Minibinder variants against a TetR family transcriptional regulator

The target was a TetR family transcriptional regulator from Actinomycetes, possibly a single domain of it.

Target sequence: MSEPNDDRAPVKTPSAGRPRSGEADRAIAAAALRLLAERGPARVTVEGVAEYSGVAKTTIYRRYRNRRELLHASLRSVADLPEPSPSLPVADRLAVLLEQFREGVESVGLRVVATLFLEAEDPEFAETFRQCVLTPRLELLRRVFRDGVAAGELRPDADYRRVGDMLFGSYFARFAIEGGVDREWARAVVSLAMPLIERTPPGQGGQAP

Starting binder sequence: GIKRVRAGPMTVEQYVDIVQNNDANPTELLILYLRAKEAPNLTKDQIEEIRKATYRRWEKQGAAPKYGPFLD

This is the structural model for those sequences.
């Protein structure tokens, strides 16, 4: 197993062998995400990922030093979000952030969401999720607000943290009450929030406030 | 993105131009589609036109299985 992969003799892919570094990492990350979504964060372990991916445990141990790195891998696709294009008006950029948030929560599943509220059950996962997912999303939101203020679309005193809490928090309220959000949710809540944060327009509104 | 997207009413022609010429990612297209769909006085043929244009772009992006269910 500790044999180098670079080699002269073709090494058959025994249960331990890997064709290439990138392929193994993708298989591990995909298995970790499936395991997270299907069984919850407590099951994201080297043993679980080995079973789901077919990658040998020793290979996984070599690539991921601890459970936190596996958790990070499981969250990579949810964590890696493009910034909404600056060519969009601010309301559309906010709605894109909310849709990206909904997609992320739904890809990891409600069980994962419940674990975040019950931090004591899995503090390592909660910390990883904050660092990999929540903090970068707050940074994206902050940039959208700063761009909107600079462009004259938002008031200089717009409070991105509180407005963000209202916008993103509404997902959980609607989920708890109705079992989910509809496809209009992101645009609808942004439309409600815009009068609170938009600069007093000179009489030209592209979107109804 | 190559073209700036304006706030305000969006015609079918403007939306189709965005679908064909802007670098919008699948989530951005969803938001713009929903805005275009809500324009006043759209005919059923116009709604279907923007729906098909959006779906074709998602197909090219490899995103149609994930986003297609949002088109109804």
């Amino acid at each position: 197993m500790s044999e180098p992969n670079d080699d002269r003799a073709p090494v058959k892919t025994p249960s331990a062998g890997r064709p290439r570094s990138g392929e193994a990492d993708r298989a591990i990350a995909a298995a970790a995400l499936r395991l997270l979504a299907e069984r919850g964060p407590a099951r994201v372990t080297v043993e679980g990922v080995a079973e789901y991916s077919g990658v040998a445990k020793t290979t996984i141990y070599r690539r991921y030093r601890n459970r936190r790195e596996l958790l990070h891998a499981s969250l990579r696709s949810v964590a890696d979000l493009p910034e909404p294009s600056p060519s969009l008006p601010v309301a559309d950029r906010l709605a894109v952030l909310l849709e990206q948030f909904r997609e992320g929560v739904e890809s990891v599943g409600l069980r994962v969401v419940a674990t975040l509220f019950l931090e004591a059950e899995d503090p390592e996962f909660a910390e990883t999720f904050r660092q990999c997912v929540l903090t970068p999303r707050l940074e994206l939101l902050r940039r959208v607000f700063r761009d909107g203020v600079a462009a004259g679309e938002l008031r200089p005193d717009a409070d991105y943290r509180r407005v963000g809490d209202m916008l993103f928090g509404s997902y959980f309220a609607r989920f708890a009450i109705e079992g989910g959000v509809d496809r209009e949710w992101a645009r609808a809540v942004v439309s409600l929030a815009m009068p609170l944060i938009e600069r007093t327009p000179p009489g030209q509104g592209g979107q109804a406030p | 993105g190559i073209k700036r997207v304006r706030a305000g009413p969006m015609t079918v022609e403007q939306y189709v131009d965005i679908v064909q010429n802007n670098d919008a990612n699948p989530t951005e297209l969803l938001i713009l589609y929903l805005r275009a769909k809500e324009a006043p006085n759209l005919t059923k043929d116009q709604i279907e036109e923007i729906r098909k244009a959006t779906y074709r772009r998602w197909e090219k992006q490899g995103a149609a299985p994930k986003y297609g269910p949002f088109l109804d």

All structures and binding effects described here were computed, and none was measured.

The first candidate changed binder Arg4 to Lys and Thr27 to Lys. Arg4, in a loop, only grazed target Pro86 and Ser87, while Thr27, in helix 2, rested against the target's helical Val96, Glu99 and Gln100. The predicted effect was strongly negative, and the starting design remained the current lead. No reliable bound arrangement emerged, so there were no new contacts to interpret. A long, charged lysine may not have fitted where the compact threonine sat, although neither change was tested alone.

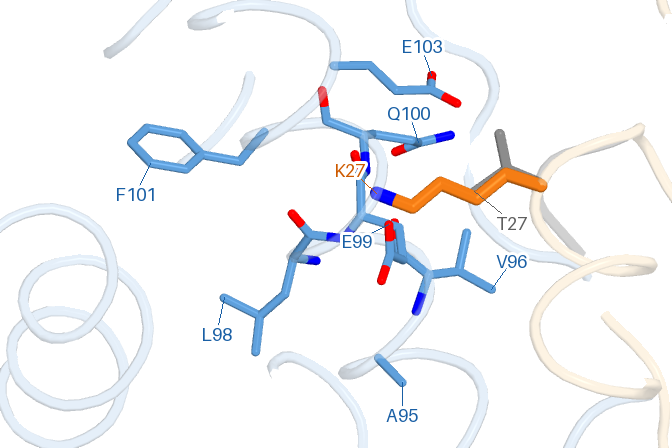
Thr27 to Lys, overlaid on the starting pose near target Val96, Glu99 and Gln100, with the old side chain gray, the new one orange and target residues blue. In every panel, a dashed line is a polar contact in that particular model; a bond that most other predictions lack is treated as absent in the text.

The next candidate paired Arg4 to Lys with Arg6 to Pro. These loop arginines lay at the edge of the interface, the first brushing target Pro86 and Ser87 and the second target Pro89. The modelled interaction got stronger, and both changes entered the current lead. Lys4 and Pro6 still made only glancing contact, and binder Phe70 lost its packing against target Arg183, so contacts did not explain the gain. Proline may have stiffened the loop in a useful shape. The result also pointed to Lys27 as the likelier cause of the previous loss.

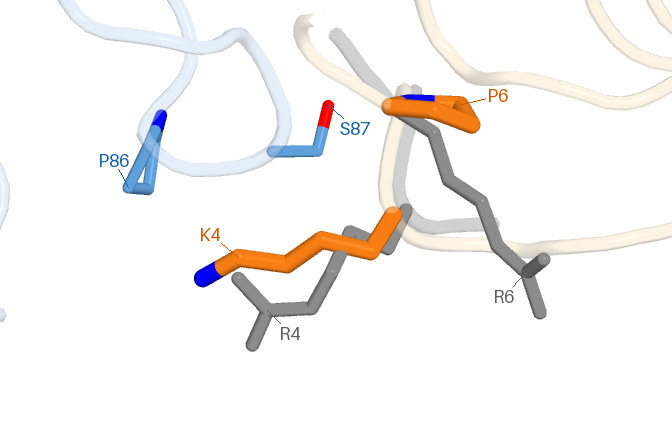
Arg4 to Lys and Arg6 to Pro, with target Pro86 and Ser87.

Val5 to Ile and Leu30 to Phe were tried together. Val5 shared a backbone hydrogen bond with target Ser87 and lay against Ser87, Leu88 and Pro89, while Leu30, in helix 2, touched target Glu99. Predicted binding was essentially unchanged, and neither change was kept. Both replacements preserved those contacts, and binder Ile31 and Leu34 gained packing against target Arg187. There seemed to be room for the larger side chains, but little reward for filling it.

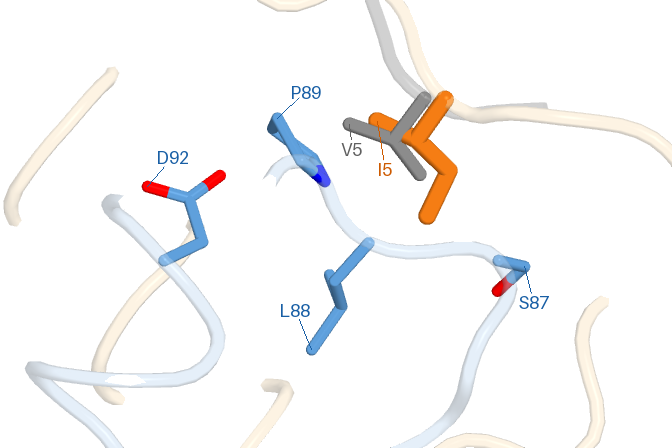
Val5 to Ile, with target Ser87, Leu88 and Pro89.

Ala24 to Leu altered a binder loop residue that had no consistent contact with the target. This change was predicted to stabilize the complex and joined the current lead. Leu24 reached lightly toward target Ser85, Ser87 and Leu88, and binder Asn22 gained a hydrogen bond to target Ser87. The larger nonpolar side chain probably helped the two loops settle against each other.

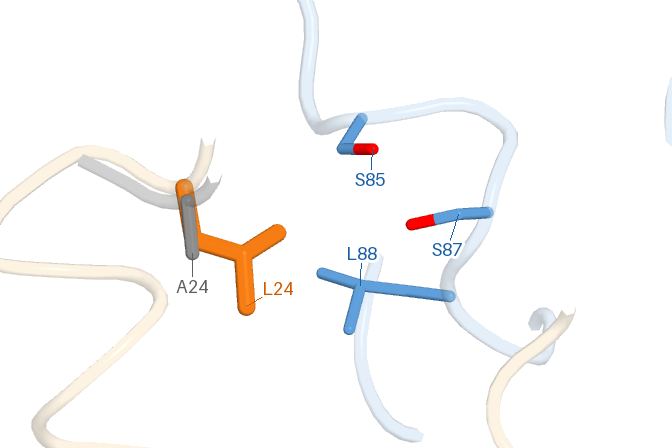
Ala24 to Leu, beside target Ser85, Ser87 and Leu88.

In helix 4, Phe70 to Leu replaced a residue that lay against target Arg183 and hydrogen-bonded to it through the backbone. The predicted effect was neutral, so Phe70 stayed. Leucine retained the hydrogen bond but gave up the packing, which suggested that the ring's contact contributed little.

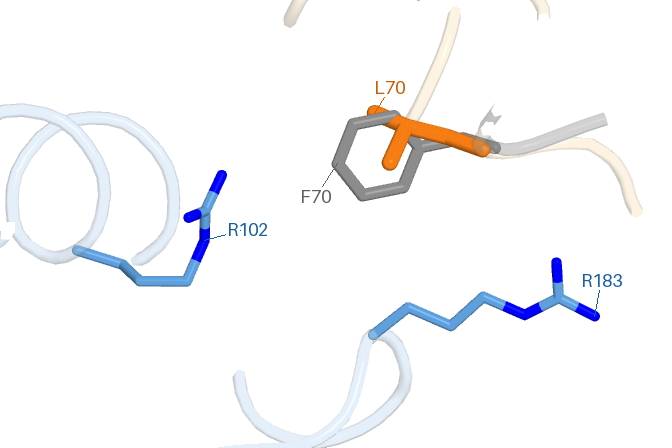
Phe70 to Leu, with target Arg102 and Arg183.

Another candidate combined Lys4 to Asn with Ile31 to Asn. Lys4 scarcely reached target Ser87, whereas Ile31, in helix 2, sat against target Asp92, Ala95 and Val96. The pair was predicted to diminish binding and was dropped. Asn4 remained peripheral, and Asn31 hydrogen-bonded to target Asp92 and Arg187 but lost Ala95. Binder Arg35 now lay near the like-charged target Arg187, and the bond from binder Asn22 to target Ser87 disappeared. The new polar bonds may have been poor compensation for nonpolar packing, though the change at position 4 could also have contributed.

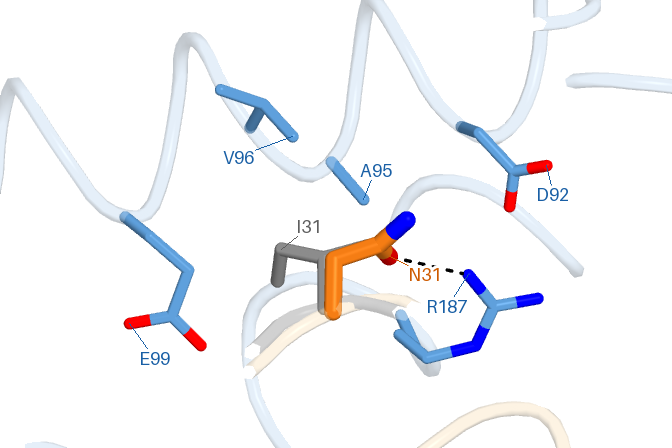
Ile31 to Asn, among target Asp92, Ala95, Val96 and Arg187.

Leu24 to Phe put an aromatic ring where leucine had lightly touched target Ser85, Ser87 and Leu88. The modelled interaction stayed about as strong, and the current lead kept leucine. The ring packed more fully against target Ser85 and Leu88, and binder Lys4 settled against target Ser87. However, binder Asn22 lost its hydrogen bond, and binder Glu28 and Leu34 lost some packing. These gains and losses plausibly cancelled.

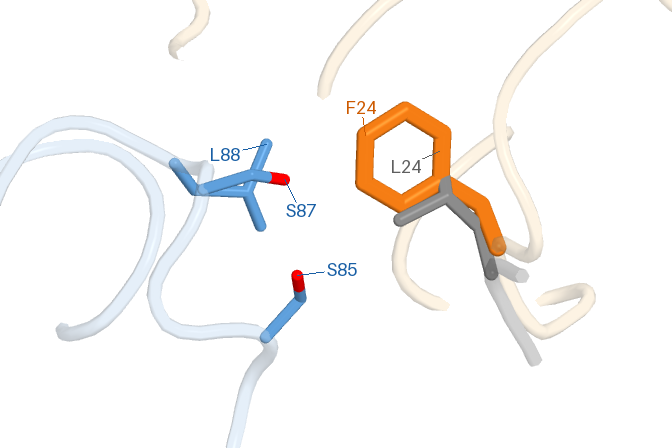
Leu24 to Phe, beside target Ser85, Ser87 and Leu88.

Val5 to Ile was then combined with Phe70 to Tyr. Val5 lay along the target loop from Ser87 to Pro89, and Phe70 against target Arg183. Predicted stability hardly moved, leaving the current lead in place. Ile5 reproduced valine's contacts, and Tyr70 added a hydrogen bond to target Arg102, while binder Asn22 lost its bond to target Ser87 and binder Leu34 its packing against target Arg183. The added bond may have offered little over bonding to water, or been offset by those losses.

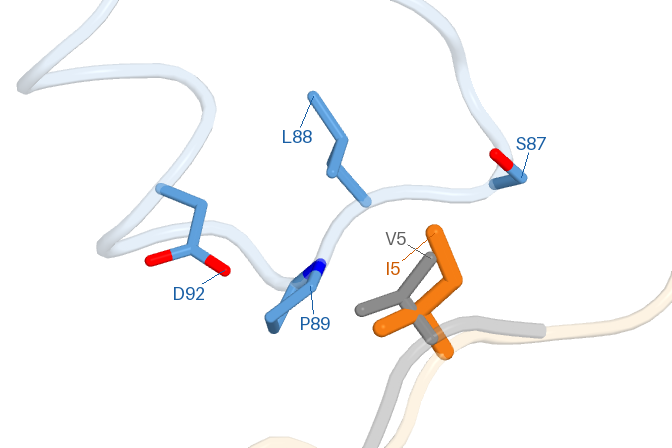
Val5 to Ile, near target Ser87, Leu88, Pro89 and Asp92.

Two neighbours in helix 2 changed next, Leu34 to Gln and Arg35 to Gln. Leu34 had leaned on target Arg183, and Arg35 had formed a salt bridge with target Asp92 while lying against Arg187. The modelled interaction got much weaker, and both changes were discarded. Gln35 held target Asp92 by a hydrogen bond only. Gln34 bonded to the backbone of target Arg183, and binder Pro69 replaced Phe70 in a backbone bond to that residue. Losing the charge pair with Asp92 was the likeliest cause, although the double change did not isolate it.

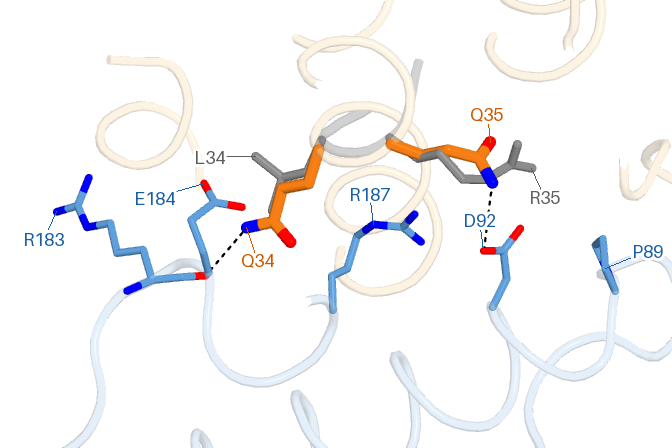
Leu34 to Gln and Arg35 to Gln, with target Asp92, Arg183 and Arg187.

Val5 to Ile came with Pro6 to Ile in the following candidate. Val5 contacted target Ser87, Leu88 and Pro89, and Pro6 just skimmed target Pro89. Together the changes were predicted to destabilize the complex, so they were not retained. Contacts at both positions persisted, although binder Asn22 lost its bond to target Ser87. Because Ile5 had appeared in two neutral candidates, suspicion fell on position 6, where proline's restraint of the backbone may have mattered more than its contact.

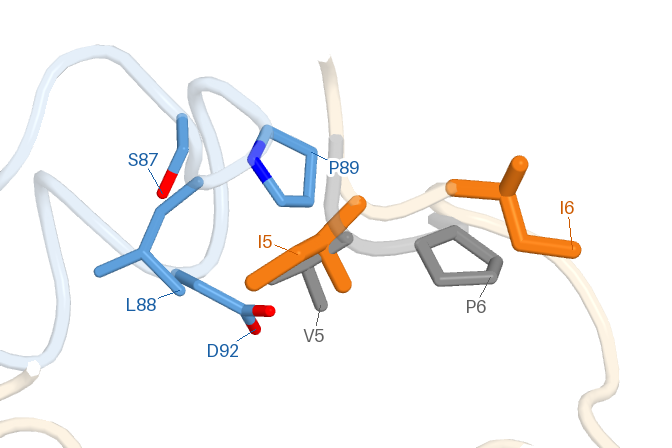
Val5 to Ile and Pro6 to Ile, along target Ser87, Leu88 and Pro89.

Arg35 to Ala and Phe70 to Asn replaced, respectively, the salt-bridge partner of target Asp92 and the ring beside target Arg183. The predicted effect was sharply negative, and the current lead stood. Ala35 hardly reached target Asp92 or Arg187, while Asn70 still touched and hydrogen-bonded to target Arg183. The binder shifted, and its Val5 lost both the backbone bond to target Ser87 and its packing against Ser87 and Leu88. This second large loss without Arg35 supported the idea that its salt bridge anchored the binder, though again another change accompanied it.

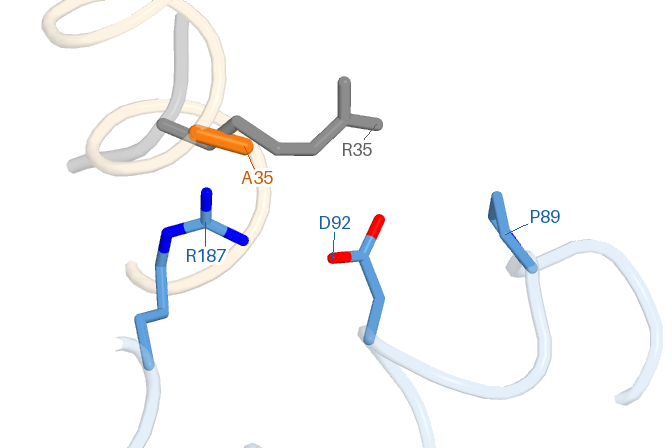
Arg35 to Ala, with target Pro89, Asp92 and Arg187.

Asn22 to Tyr was tested alongside Glu28 to Asp. Asn22, in a loop, hydrogen-bonded to target Ser87. Glu28, in helix 2, bonded to the backbone of target Ser85 and touched Ser85, Leu88 and Val96. The pair was predicted to boost binding, and this candidate became the current lead. Tyr22 only brushed target Ser87, and Asp28 kept the Ser85 bond while giving up Val96. Binder Lys3 and Asp23 gained backbone hydrogen bonds to target Ser87 and Ser85, respectively, and binder Ile2 met target Pro86, though binder Leu34 eased away from target Arg183. The shorter acid may have drawn the loops together, but its share could not be separated from the tyrosine's.

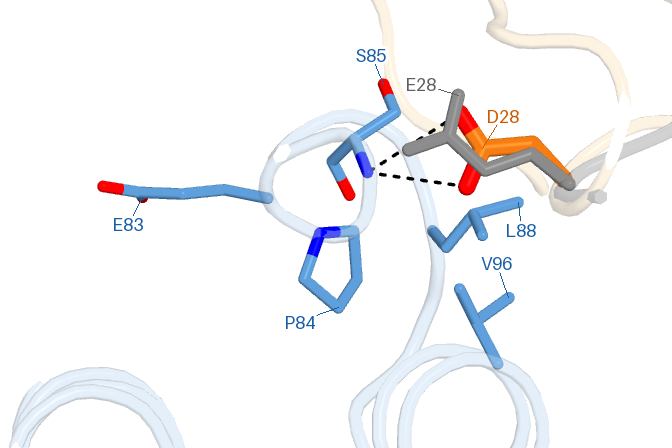
Glu28 to Asp, with target Ser85, Leu88 and Val96.

A further candidate carried Val5 to Leu and Phe70 to Tyr. Val5 still lay against target Ser87, Leu88 and Pro89, and Phe70 made a backbone hydrogen bond to target Arg183. These changes were predicted to destabilize the complex greatly and were set aside. Leu5 kept the backbone bond to target Ser87 but lost Pro89, while Tyr70 added bonds to target Glu99 and Arg102. Tyrosine had been tolerated alongside Ile5 in an earlier background, making Leu5 the likelier cause. Valine and isoleucine both branch next to the backbone, a shape that may have suited this loop better than leucine's.

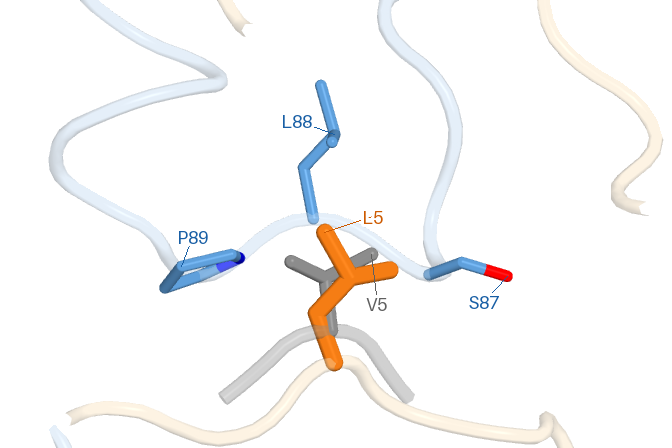
Val5 to Leu, beside target Ser87, Leu88 and Pro89.

Leu24 to Asn exchanged a nonpolar side chain, in light contact with target Ser85, Ser87 and Leu88, for a polar one of similar size. The modelled interaction became far weaker, so leucine stayed. Asn24 grazed only target Ser85, and the recently gained contacts of binder Ile2, Lys3 and Asp23 all vanished. Together with the alanine and phenylalanine results, this suggested that a sizeable nonpolar group here supported the surrounding contacts.

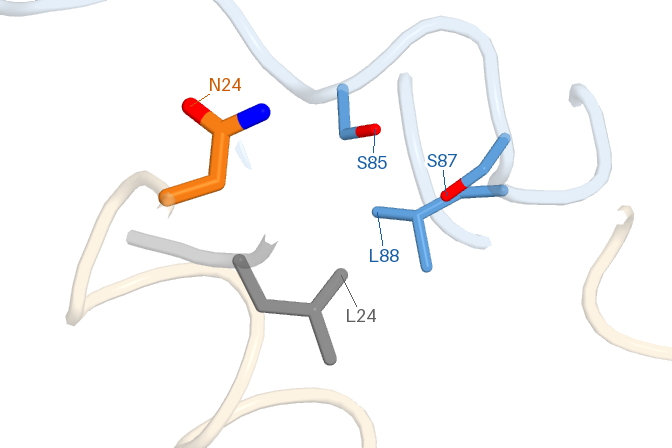
Leu24 to Asn, near target Ser85, Ser87 and Leu88.

Asp28 to Ala removed the carboxylate from a residue that bonded to the backbone of target Ser85 and rested against Ser85 and Leu88. This single change was predicted to diminish binding severely, and Asp28 was retained. Ala28 made only faint contact with target Leu88 and Val96. Binder Lys3 and Asp23 lost their backbone bonds, and binder Asn25 its packing against target Pro82. The carboxylate probably pinned the target loop where these other residues could engage it.

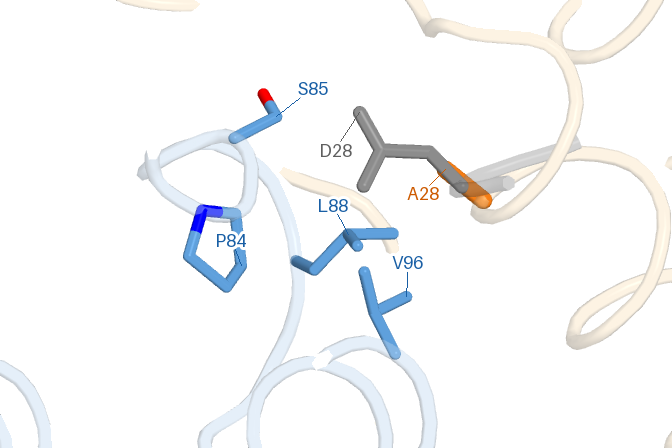
Asp28 to Ala, with target Ser85, Leu88 and Val96.

Leu34 to Ala shortened a helix 2 side chain that by then only skimmed target Arg183 and Arg187. There was no appreciable predicted effect, and the current lead was unchanged. Ala34 retained a slight contact with target Arg187. Leucine thus appeared dispensable in this background, consistent with the change at Arg35 having driven the earlier loss with two glutamines.

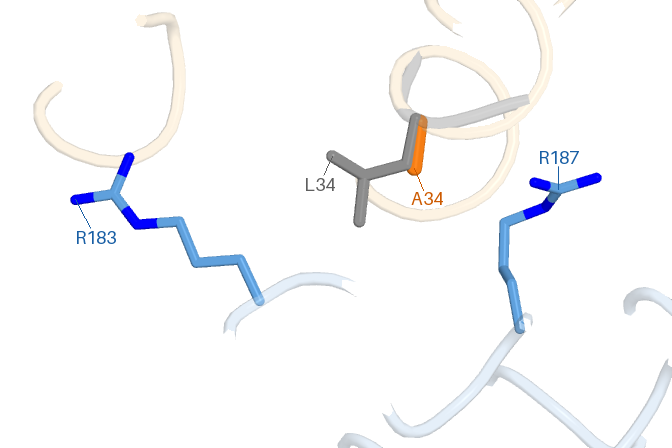
Leu34 to Ala, with target Arg183 and Arg187.

The best design overall was the candidate that added Asn22 to Tyr and Glu28 to Asp to the earlier Arg4 to Lys, Arg6 to Pro and Ala24 to Leu. Its modelled interaction was far stronger than that of the starting design, and its interface was predicted with confidence.

Final binder sequence: GIKKVPAGPMTVEQYVDIVQNYDLNPTDLLILYLRAKEAPNLTKDQIEEIRKATYRRWEKQGAAPKYGPFLD

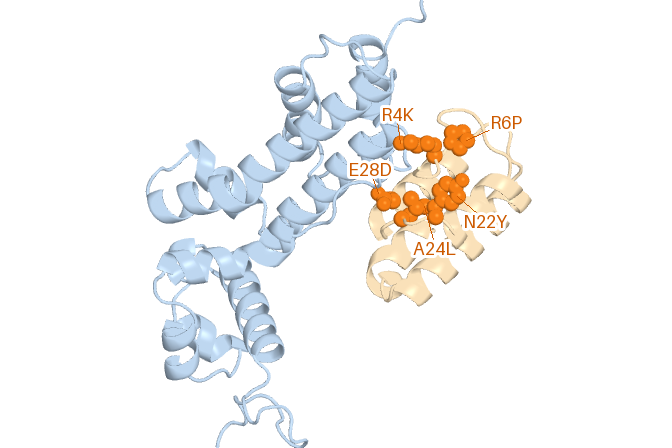
The whole final complex, with the target pale blue, the binder pale orange and side chains that differ from the start as orange spheres.

Overall, the predictions favored a binder that held both the target loop from Ser85 to Pro89 and the adjoining helix. The clearest evidence, from single changes, supported an acid at binder position 28 to bond with the backbone of target Ser85, with Asp in the best design, and a large nonpolar residue, Leu or Phe, at position 24. Paired changes suggested Val or Ile at binder position 5, Pro at 6, a compact residue such as Thr at 27, nonpolar Ile at 31 against target Ala95 and Val96, and Arg at 35 opposite target Asp92.

The predictions disfavored Asn at binder position 24 and Ala at 28 and, less certainly, Leu at 5, Ile at 6, Lys at 27, Asn at 31 and loss of the charge at 35. Positions 30, 34 and 70 accepted some substitutions without benefit. Extra hydrogen bonds to the target's arginines did not accompany better predicted binding, which more often went with a closer fit around target Ser85 and Ser87.